# Side-chain replacements at the interface of a nanobody and a PEGA domain-containing protein

The surface covered by the nanobody (VHH) lay across several strands and adjoining loops of a PEGA domain-containing protein from *Candidatus* Scalindua sp. It combined a hydrophobic patch of tryptophan, isoleucine and proline with exposed backbone groups and several positively charged side chains.

Target sequence: MNKKNYFYVILLIGSIFLNGCRTMQLYTGDRLPREEVAIIKTNMESWFRNTWISEIDGKPVGIMNTKVEVLPGAHTLRIKVKDSEFAQPVYVGVDTISFEAEAGHIYRVDGKVKRVEAVTWVIDEETNAPVTRGRKMQLEDSK

Starting nanobody: EVQLVESGGGLVQAGGSLRLSCVASGIDISTDMLAWYRQPPGNERDWVATIKGGITGYADSVKGRFTVSRDNAKNTLYLQMNSLEPEDTATYYCWDVSDDIWGQGTLVTVSS

Predicted starting complex, target first:
Amino acid sequence: MNKKNYFYVILLIGSIFLNGCRTMQLYTGDRLPREEVAIIKTNMESWFRNTWISEIDGKPVGIMNTKVEVLPGAHTLRIKVKDSEFAQPVYVGVDTISFEAEAGHIYRVDGKVKRVEAVTWVIDEETNAPVTRGRKMQLEDSK
Amino acid sequence: EVQLVESGGGLVQAGGSLRLSCVASGIDISTDMLAWYRQPPGNERDWVATIKGGITGYADSVKGRFTVSRDNAKNTLYLQMNSLEPEDTATYYCWDVSDDIWGQGTLVTVSS
């Protein structure tokens, strides 16, 4: 007689985030009016991206999720960075950054990659102001 | 070494103008996101203006009076401040957001 372990039954409600949909809703309930939510642009659509968002509030962002609607308030982004020039080796980094989102505003992550270092920050596209400090990180060989 | 050096601050009467400069050395700022912040006496640093490429942004309190620009050939960020008011009194800082480097600041005092 073995010990019964309970497993997470993946009761993903059958609504896997929509294939081909570019705007993902990261809050429960009916879709709110545009002016009551914030939009986070993920930069996931770029083939040669150096800086992109892989998770928002612990939830993965898929390759088709180029824009994500969130409620106003605090959000945490998992930012991925790579030095994607053709030179080898490839250097990569991961960091988290938090910011306060305002209703009706659009945000994006931006970054500057210099070989084994990177700086990342979040921009409010309505004001063109940075809403975080630059976050410095060291990049590591991807192998 | 890498540094940003502000200059052009000073004492000016209300309604006057000043032009601040921020000269970068040891880095090329031509493609960077650059910002001006100011710290009034006894207060926190406040955002004033941002520039990246041809795109600019301004705090509401300075719109129409202040203009941010840069001269890539001189590796220099500028802030043209017109119609100055006593509440514009602050230490003004330039910030290279892309490299997370601050200047030391330049004091602007606007007398009534």
């Amino acid at each position: 007689m073995n010990k019964k372990n309970y497993f997470y039954v993946i009761l993903l409600i059958g609504s896997i985030f929509l294939n081909g949909c570019r705007t993902m809703q990261l809050y429960t309930g009916d879709r709110l009016p545009r002016e009551e939510v914030a939009i986070i642009k993920t930069n996931m659509e770029s083939w040669f991206r150096n800086t992109w968002i892989s998770e928002i509030d612990g939830k993965p962002v898929g390759i088709m999720n180029t824009k994500v609607e969130v409620l106003p308030g605090a959000h945490t982004l998992r930012i991925k960075v790579k030095d994607s020039e053709f030179a080898q080796p490839v250097y990569v980094g991961v960091d988290t950054i938090s910011f306060e989102a305002e209703a009706g505003h659009i945000y994006r992550v931006d970054g500057k990659v210099k070989r084994v270092e990177a700086v990342t920050w979040v921009i409010d596209e309505e004001t063109n102001a940075p809403v975080t400090r630059g976050r410095k990180m060291q990049l590591e060989d991807s192998k | 070494e890498v540094q940003l050096v502000e200059s052009g601050g000073g004492l000016v009467q209300a309604g006057g103008s000043l032009r601040l400069s921020c000269v970068a050395s040891g880095i090329d700022i031509s493609t960077d996101m650059l910002a001006w912040y100011r710290q009034p006496p006894g207060n926190e640093r406040d955002w004033v203006a941002t520039i990246k490429g041809g795109i600019t942004g301004y705090a509401d309190s300075v719109k129409g009076r202040f203009t941010v620009s840069r001269d890539n050939a001189k590796n220099t960020l500028y802030l043209q401040m017109n119609s100055l008011e006593p509440e514009d009194t602050a230490t003004y800082y330039c910030w290279d957001v892309s490299d997370d480097i601050w200047g030391q600041g330049t004091l602007v005092t606007v007398s009534s």

In the starting model, binder Met33 and Val97 covered the patch formed by target Trp121, Ile123 and Pro130. CDR2 hydrogen-bonded to target Asn128, while binder Asp32 and Asp99 formed salt bridges with target lysines. All structures and outcomes came from prediction, and binding was never measured. Each mutant was compared with its parent sequence, the best design at that point.

## 1. Met33Leu and Thr50Asn

The Met33Leu, Thr50Asn mutant scored far below the parent sequence. Binder Met33 in CDR1 had rested against target Trp121 and Ile123, and Thr50 in CDR2 had hydrogen-bonded to the backbone of target Asn128. The mutant could not be placed reliably on the target, so its contacts offered no explanation.

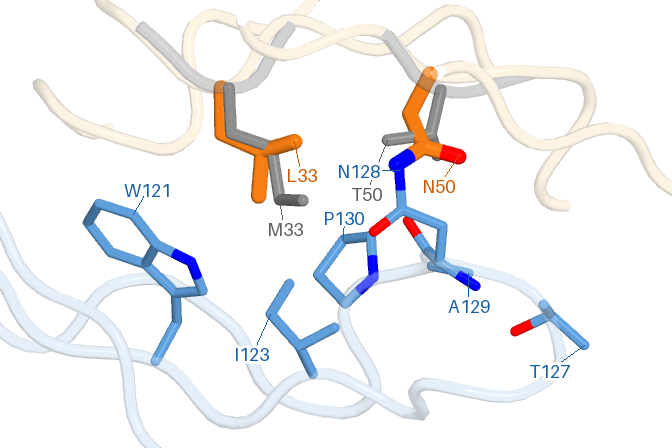
Met33Leu and Thr50Asn near target Trp121, Ile123 and Asn128, with old side chains gray, new ones orange and target residues blue. These views use one predicted model apiece and draw its polar contacts as dashes; the discussion ignores those that don't recur across predictions.

## 2. Thr50Lys, Gly57Gln and Ser98Met

Together, Thr50Lys, Gly57Gln and Ser98Met were predicted to be severely damaging. Binder Thr50 and Gly57 had faced target Asn128, while Ser98 in CDR3 lay against target Lys112 and Trp121. Three longer side chains may have crowded these sites, although no dependable complex emerged to confirm this.

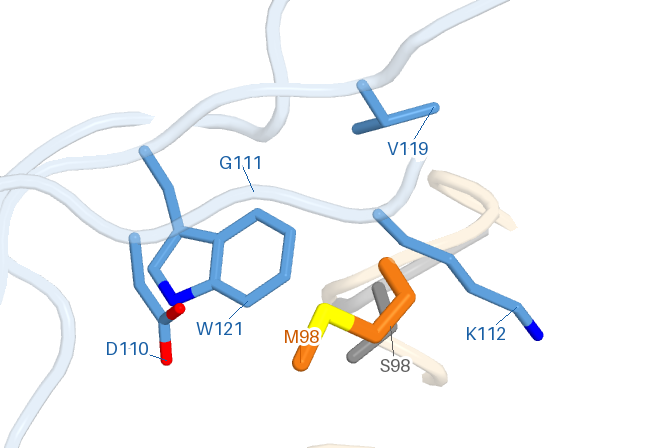
Ser98Met, overlaid on the parent pose, near target Lys112, Val119 and Trp121.

## 3. Met33Leu and Asp100Gly

With Met33Leu and Asp100Gly, the modelled interface improved, and both replacements were carried forward. Binder Leu33 preserved the hydrophobic contact with target Trp121 and Ile123. In CDR3, Asp100 had met target Gly134 and Lys136, whereas glycine only grazed target Val119. These contacts did not explain the gain. The acceptance of leucine here did suggest that Thr50Asn had been the main liability in mutant 1.

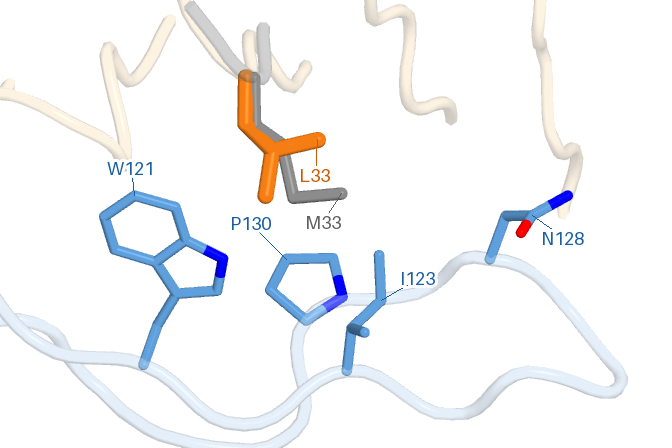
Met33Leu beside target Trp121, Ile123, Asn128 and Pro130.

## 4. Gly100Phe and Ile101Val

Gly100Phe with Ile101Val was strongly disfavored by the calculation. Binder Gly100 and Ile101 had made only marginal contact with target Val119 and Lys136, respectively, and the mutant had no well-defined binding orientation. The phenyl ring may have been too bulky, or either replacement may have altered the shape of CDR3.

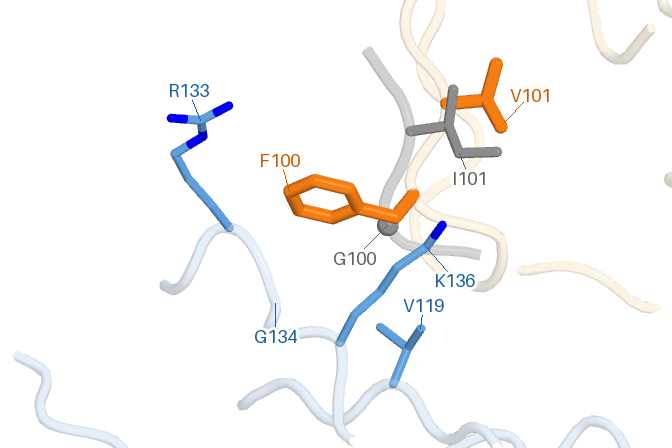
Gly100Phe and Ile101Val near target Val119, Gly134 and Lys136.

## 5. Asp32Asn and Tyr58Asn

After Asp32Asn and Tyr58Asn, the modelled interface deteriorated sharply. The salt bridge from binder Asp32 in CDR1 to target Lys112 became a hydrogen bond from a neutral amide. CDR2 position 58 brushed target Thr127 both before and after. Loss of the charge pair was therefore the likelier cause, although it was not tested alone.

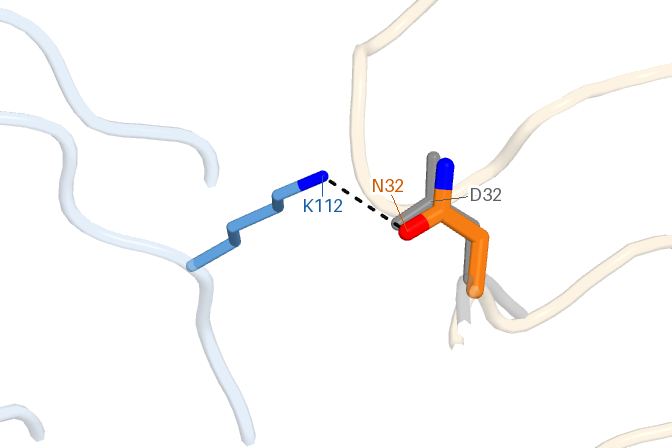
Asp32Asn beside target Lys112.

## 6. Asp99Ile and Gly100Gln

The CDR3 pair Asp99Ile and Gly100Gln scored below the parent sequence. Binder Ile99 still lay against target Lys112 but could not form the aspartate's salt bridge. Binder Gln100 gained contact with target Val119 and Gly134, while binder Leu33 lost touch with target Ile123. The added packing apparently did not offset these losses.

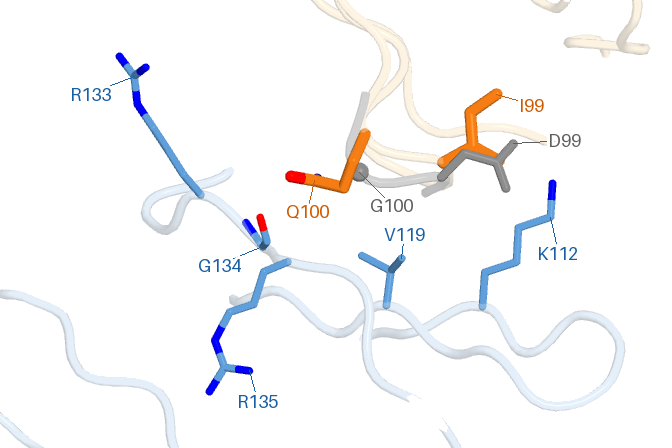
Asp99Ile and Gly100Gln near target Lys112, Val119 and Gly134.

## 7. Ala35Val and Gly57Asn

Combining Ala35Val with Gly57Asn was predicted to be highly damaging. Binder Ala35 in CDR1 had no persistent target contact, and Gly57 only skimmed target Thr127 and Asn128. The mutant's placement was uncertain. Valine might have disturbed the nanobody's own packing, or CDR2 might have needed glycine's small size and flexibility.

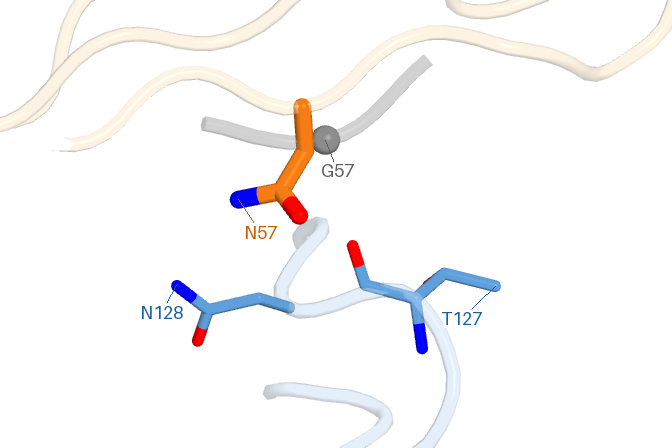
Gly57Asn near target Thr127 and Asn128.

## 8. Trp95Tyr

The single CDR3 replacement Trp95Tyr was favored by the calculation and entered the parent sequence. Tryptophan had contacted target Pro130 and Arg133. Tyrosine retained the arginine contact and added a hydrogen bond to the backbone of target Gly134, while framework Trp102 of the binder also came against Arg133.

Elsewhere, binder Trp47 lost contact with target Thr127, and binder Lys52 lost its salt bridge to target Asp110. A smaller aromatic ring with a hydroxyl group probably suited the target loop well enough to outweigh both losses.

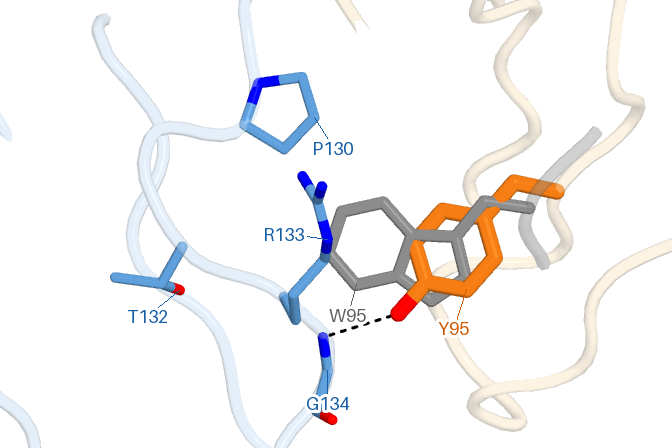
Trp95Tyr beside target Pro130, Arg133 and Gly134.

## 9. Asp28Ser, Gly54Ser and Gly100Ser

The mutant carrying Asp28Ser, Gly54Ser and Gly100Ser scored above the parent sequence, and all three serines were retained. Binder positions 28 in CDR1 and 54 in CDR2 made no stable target contact in either form. Where Gly100 had scarcely reached the target, serine hydrogen-bonded to the backbone of target Gly134 and fitted against that residue and Lys136. This made Ser100 the most plausible contributor, though its effect was not isolated.

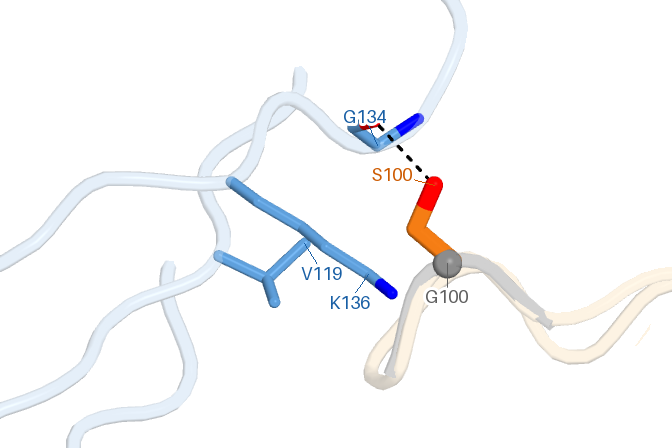
Gly100Ser near target Val119, Gly134 and Lys136.

## 10. Tyr95Arg and Ser100Arg

Introducing Tyr95Arg and Ser100Arg made the modelled interface deteriorate greatly. Both original binder residues had hydrogen-bonded to target Gly134, and no reliable arrangement was found for the mutant. Long, positive side chains may have been repelled by target Arg133 and Lys136, besides disrupting those bonds.

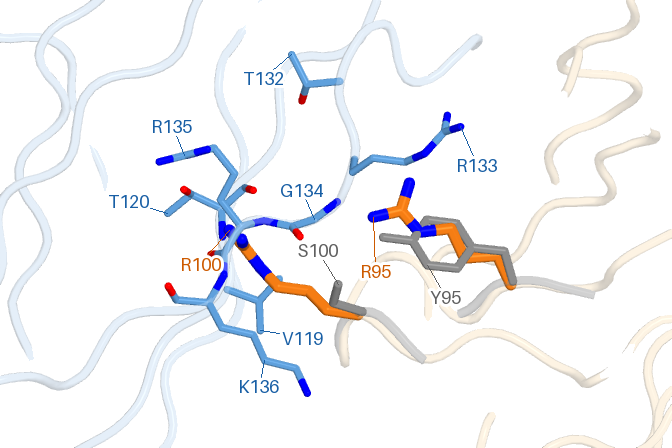
Tyr95Arg and Ser100Arg, overlaid on the parent pose, near target Arg133, Gly134 and Lys136.

## 11. Gly57Pro, Ser98Ala and Ser100Asp

The combination of Gly57Pro, Ser98Ala and Ser100Asp was heavily disfavored by the calculation. Proline restricted the binder backbone near target Thr127 and Asn128, alanine removed a hydroxyl beside target Lys112 and Trp121, and aspartate replaced the serine bonded to target Gly134. The complex was too uncertain to separate these effects, although the starting design had accommodated Asp100.

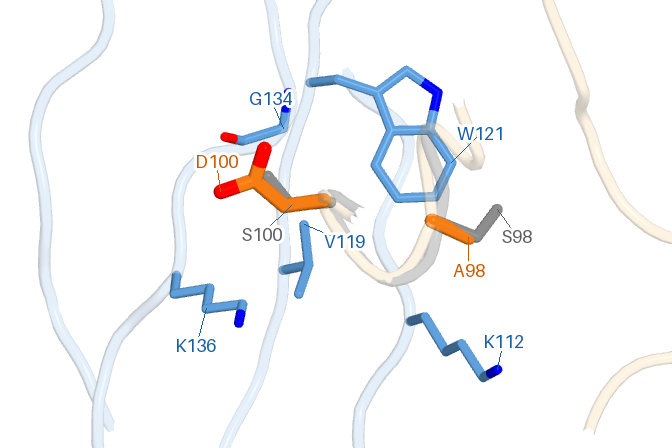
Ser98Ala and Ser100Asp near target Lys112, Trp121, Gly134 and Lys136.

## 12. Leu33Tyr, Ser98Lys and Ser100Tyr

With Leu33Tyr, Ser98Lys and Ser100Tyr, the design scored far below the parent sequence. Binder Leu33 and Ser98 had both adjoined target Trp121, and Ser100 had sat against target Gly134. No trustworthy new contacts could be assigned. Crowding by the larger residues was a possible cause, as was repulsion between binder Lys98 and target Lys112.

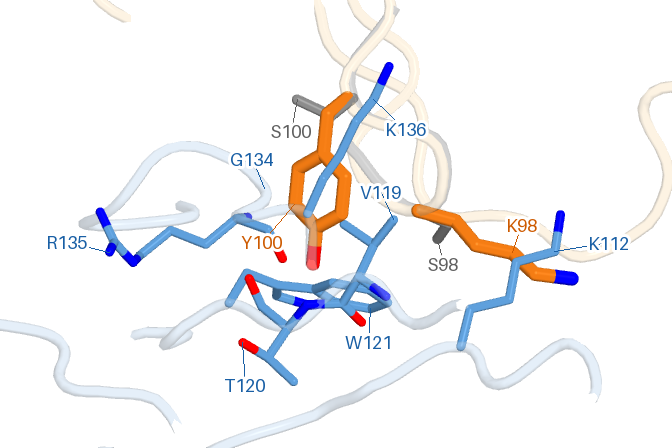
Ser98Lys and Ser100Tyr, overlaid on the parent pose, near target Lys112, Trp121 and Gly134.

## 13. Leu33Thr

Leu33Thr was predicted to be tolerated, with little net change, and the parent sequence kept leucine. The shorter threonine still reached target Trp121 but no longer Ile123. Binder Trp47 regained contact with target Thr127, while binder Ile55 lost contact with target Asn128. Reaching Ile123 thus appeared dispensable in this background.

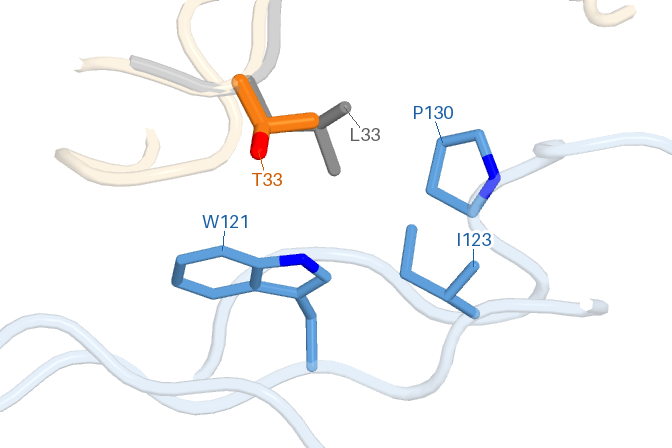
Leu33Thr near target Trp121, Ile123 and Pro130.

## 14. Tyr95Asp, Val97Phe and Ser100Tyr

The CDR3 replacements Tyr95Asp, Val97Phe and Ser100Tyr were jointly predicted to be very damaging. Binder Asp95 made no lasting target contact, Phe97 met target Trp121 and Pro130 as valine had, and Tyr100 lay against target Arg133. The hydrogen bonds to target Gly134 disappeared.

Binder Asp96 gained a backbone hydrogen bond to target Lys112, but binder Leu33, Ile55 and Ser98 lost contact with target Ile123, Asn128 and Lys112, respectively. Changes across all three CDRs suggested that the nanobody had shifted on the target.

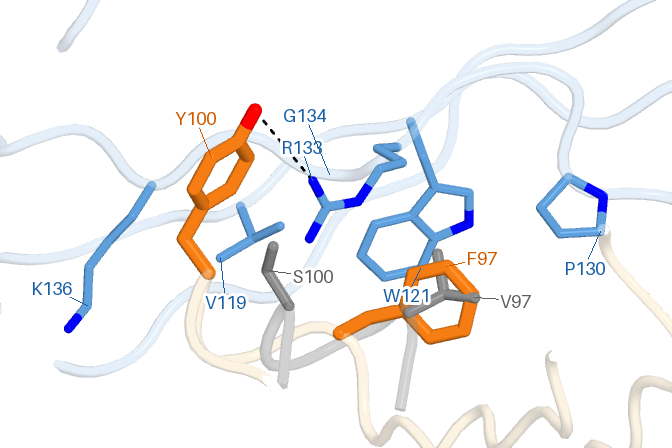
Val97Phe and Ser100Tyr near target Trp121, Pro130, Arg133 and Gly134.

## 15. Tyr58Ala

Tyr58Ala scored about level with the parent sequence and was not adopted. Binder position 58 made only glancing contact with target Thr127 with either side chain. The ring therefore seemed to contribute little, supporting Asp32Asn as the main problem in mutant 5, although asparagine at 58 could behave differently from alanine.

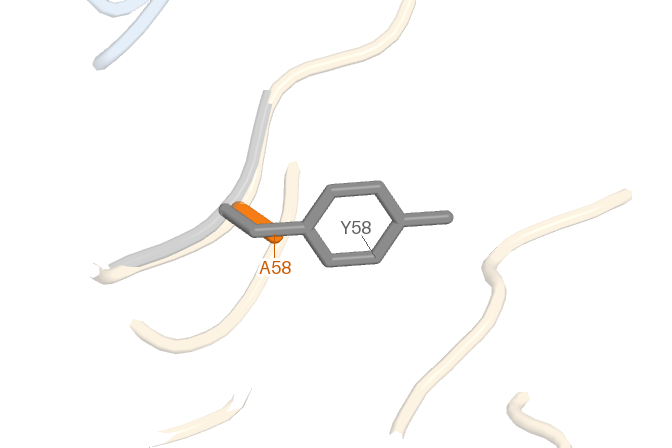
Tyr58Ala, with no target residue close enough to be drawn.

## Final design and preferences of the target

The best design was mutant 9, which scored far above the starting nanobody and had a confidently predicted interface. Relative to the start, it carried Asp28Ser, Met33Leu, Gly54Ser, Trp95Tyr and Asp100Ser.

Final sequence: EVQLVESGGGLVQAGGSLRLSCVASGISISTDLLAWYRQPPGNERDWVATIKGSITGYADSVKGRFTVSRDNAKNTLYLQMNSLEPEDTATYYCYDVSDSIWGQGTLVTVSS

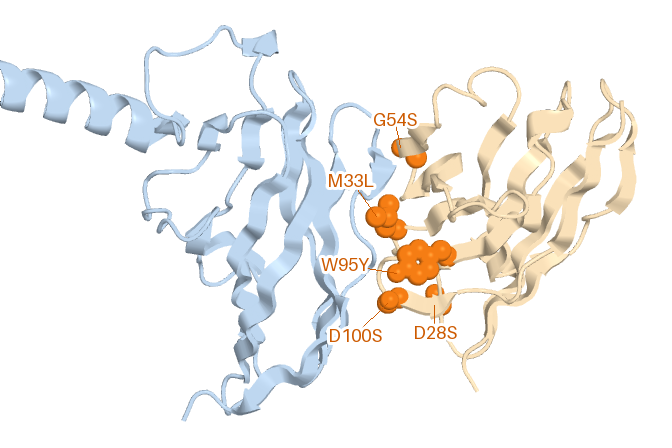
The final complex, with the target pale blue, the binder pale orange and side chains that differ from the start as orange spheres.

The predictions favored a binder that covered target Trp121, Ile123 and Pro130 with moderately sized hydrophobic residues, here Leu33 and Val97, with a small Ser98 alongside. Acidic side chains appeared preferable at binder positions 32 and 99, where both paired with target Lys112 and Asp99 also reached target Lys114. Binder Thr50 and Thr56 hydrogen-bonded to target Asn128, supported by packing from binder Ile55 and Trp47.

At the target loop containing Arg133 and Gly134, the calculation favored neutral hydrogen-bonding residues: an aromatic tyrosine at binder position 95 and a small serine at 100. Trp95Tyr was the only gain traced to a single replacement, while threonine at 33 and alanine at 58 were each tolerated.

The changes to avoid were inferred from combined replacements and were therefore less certain. The predictions disfavored binders that neutralized Asp32 or Asp99, replaced Thr50 or Gly57, put a charge at 95, or placed bulky or positive side chains at 98 or 100 against this basic surface.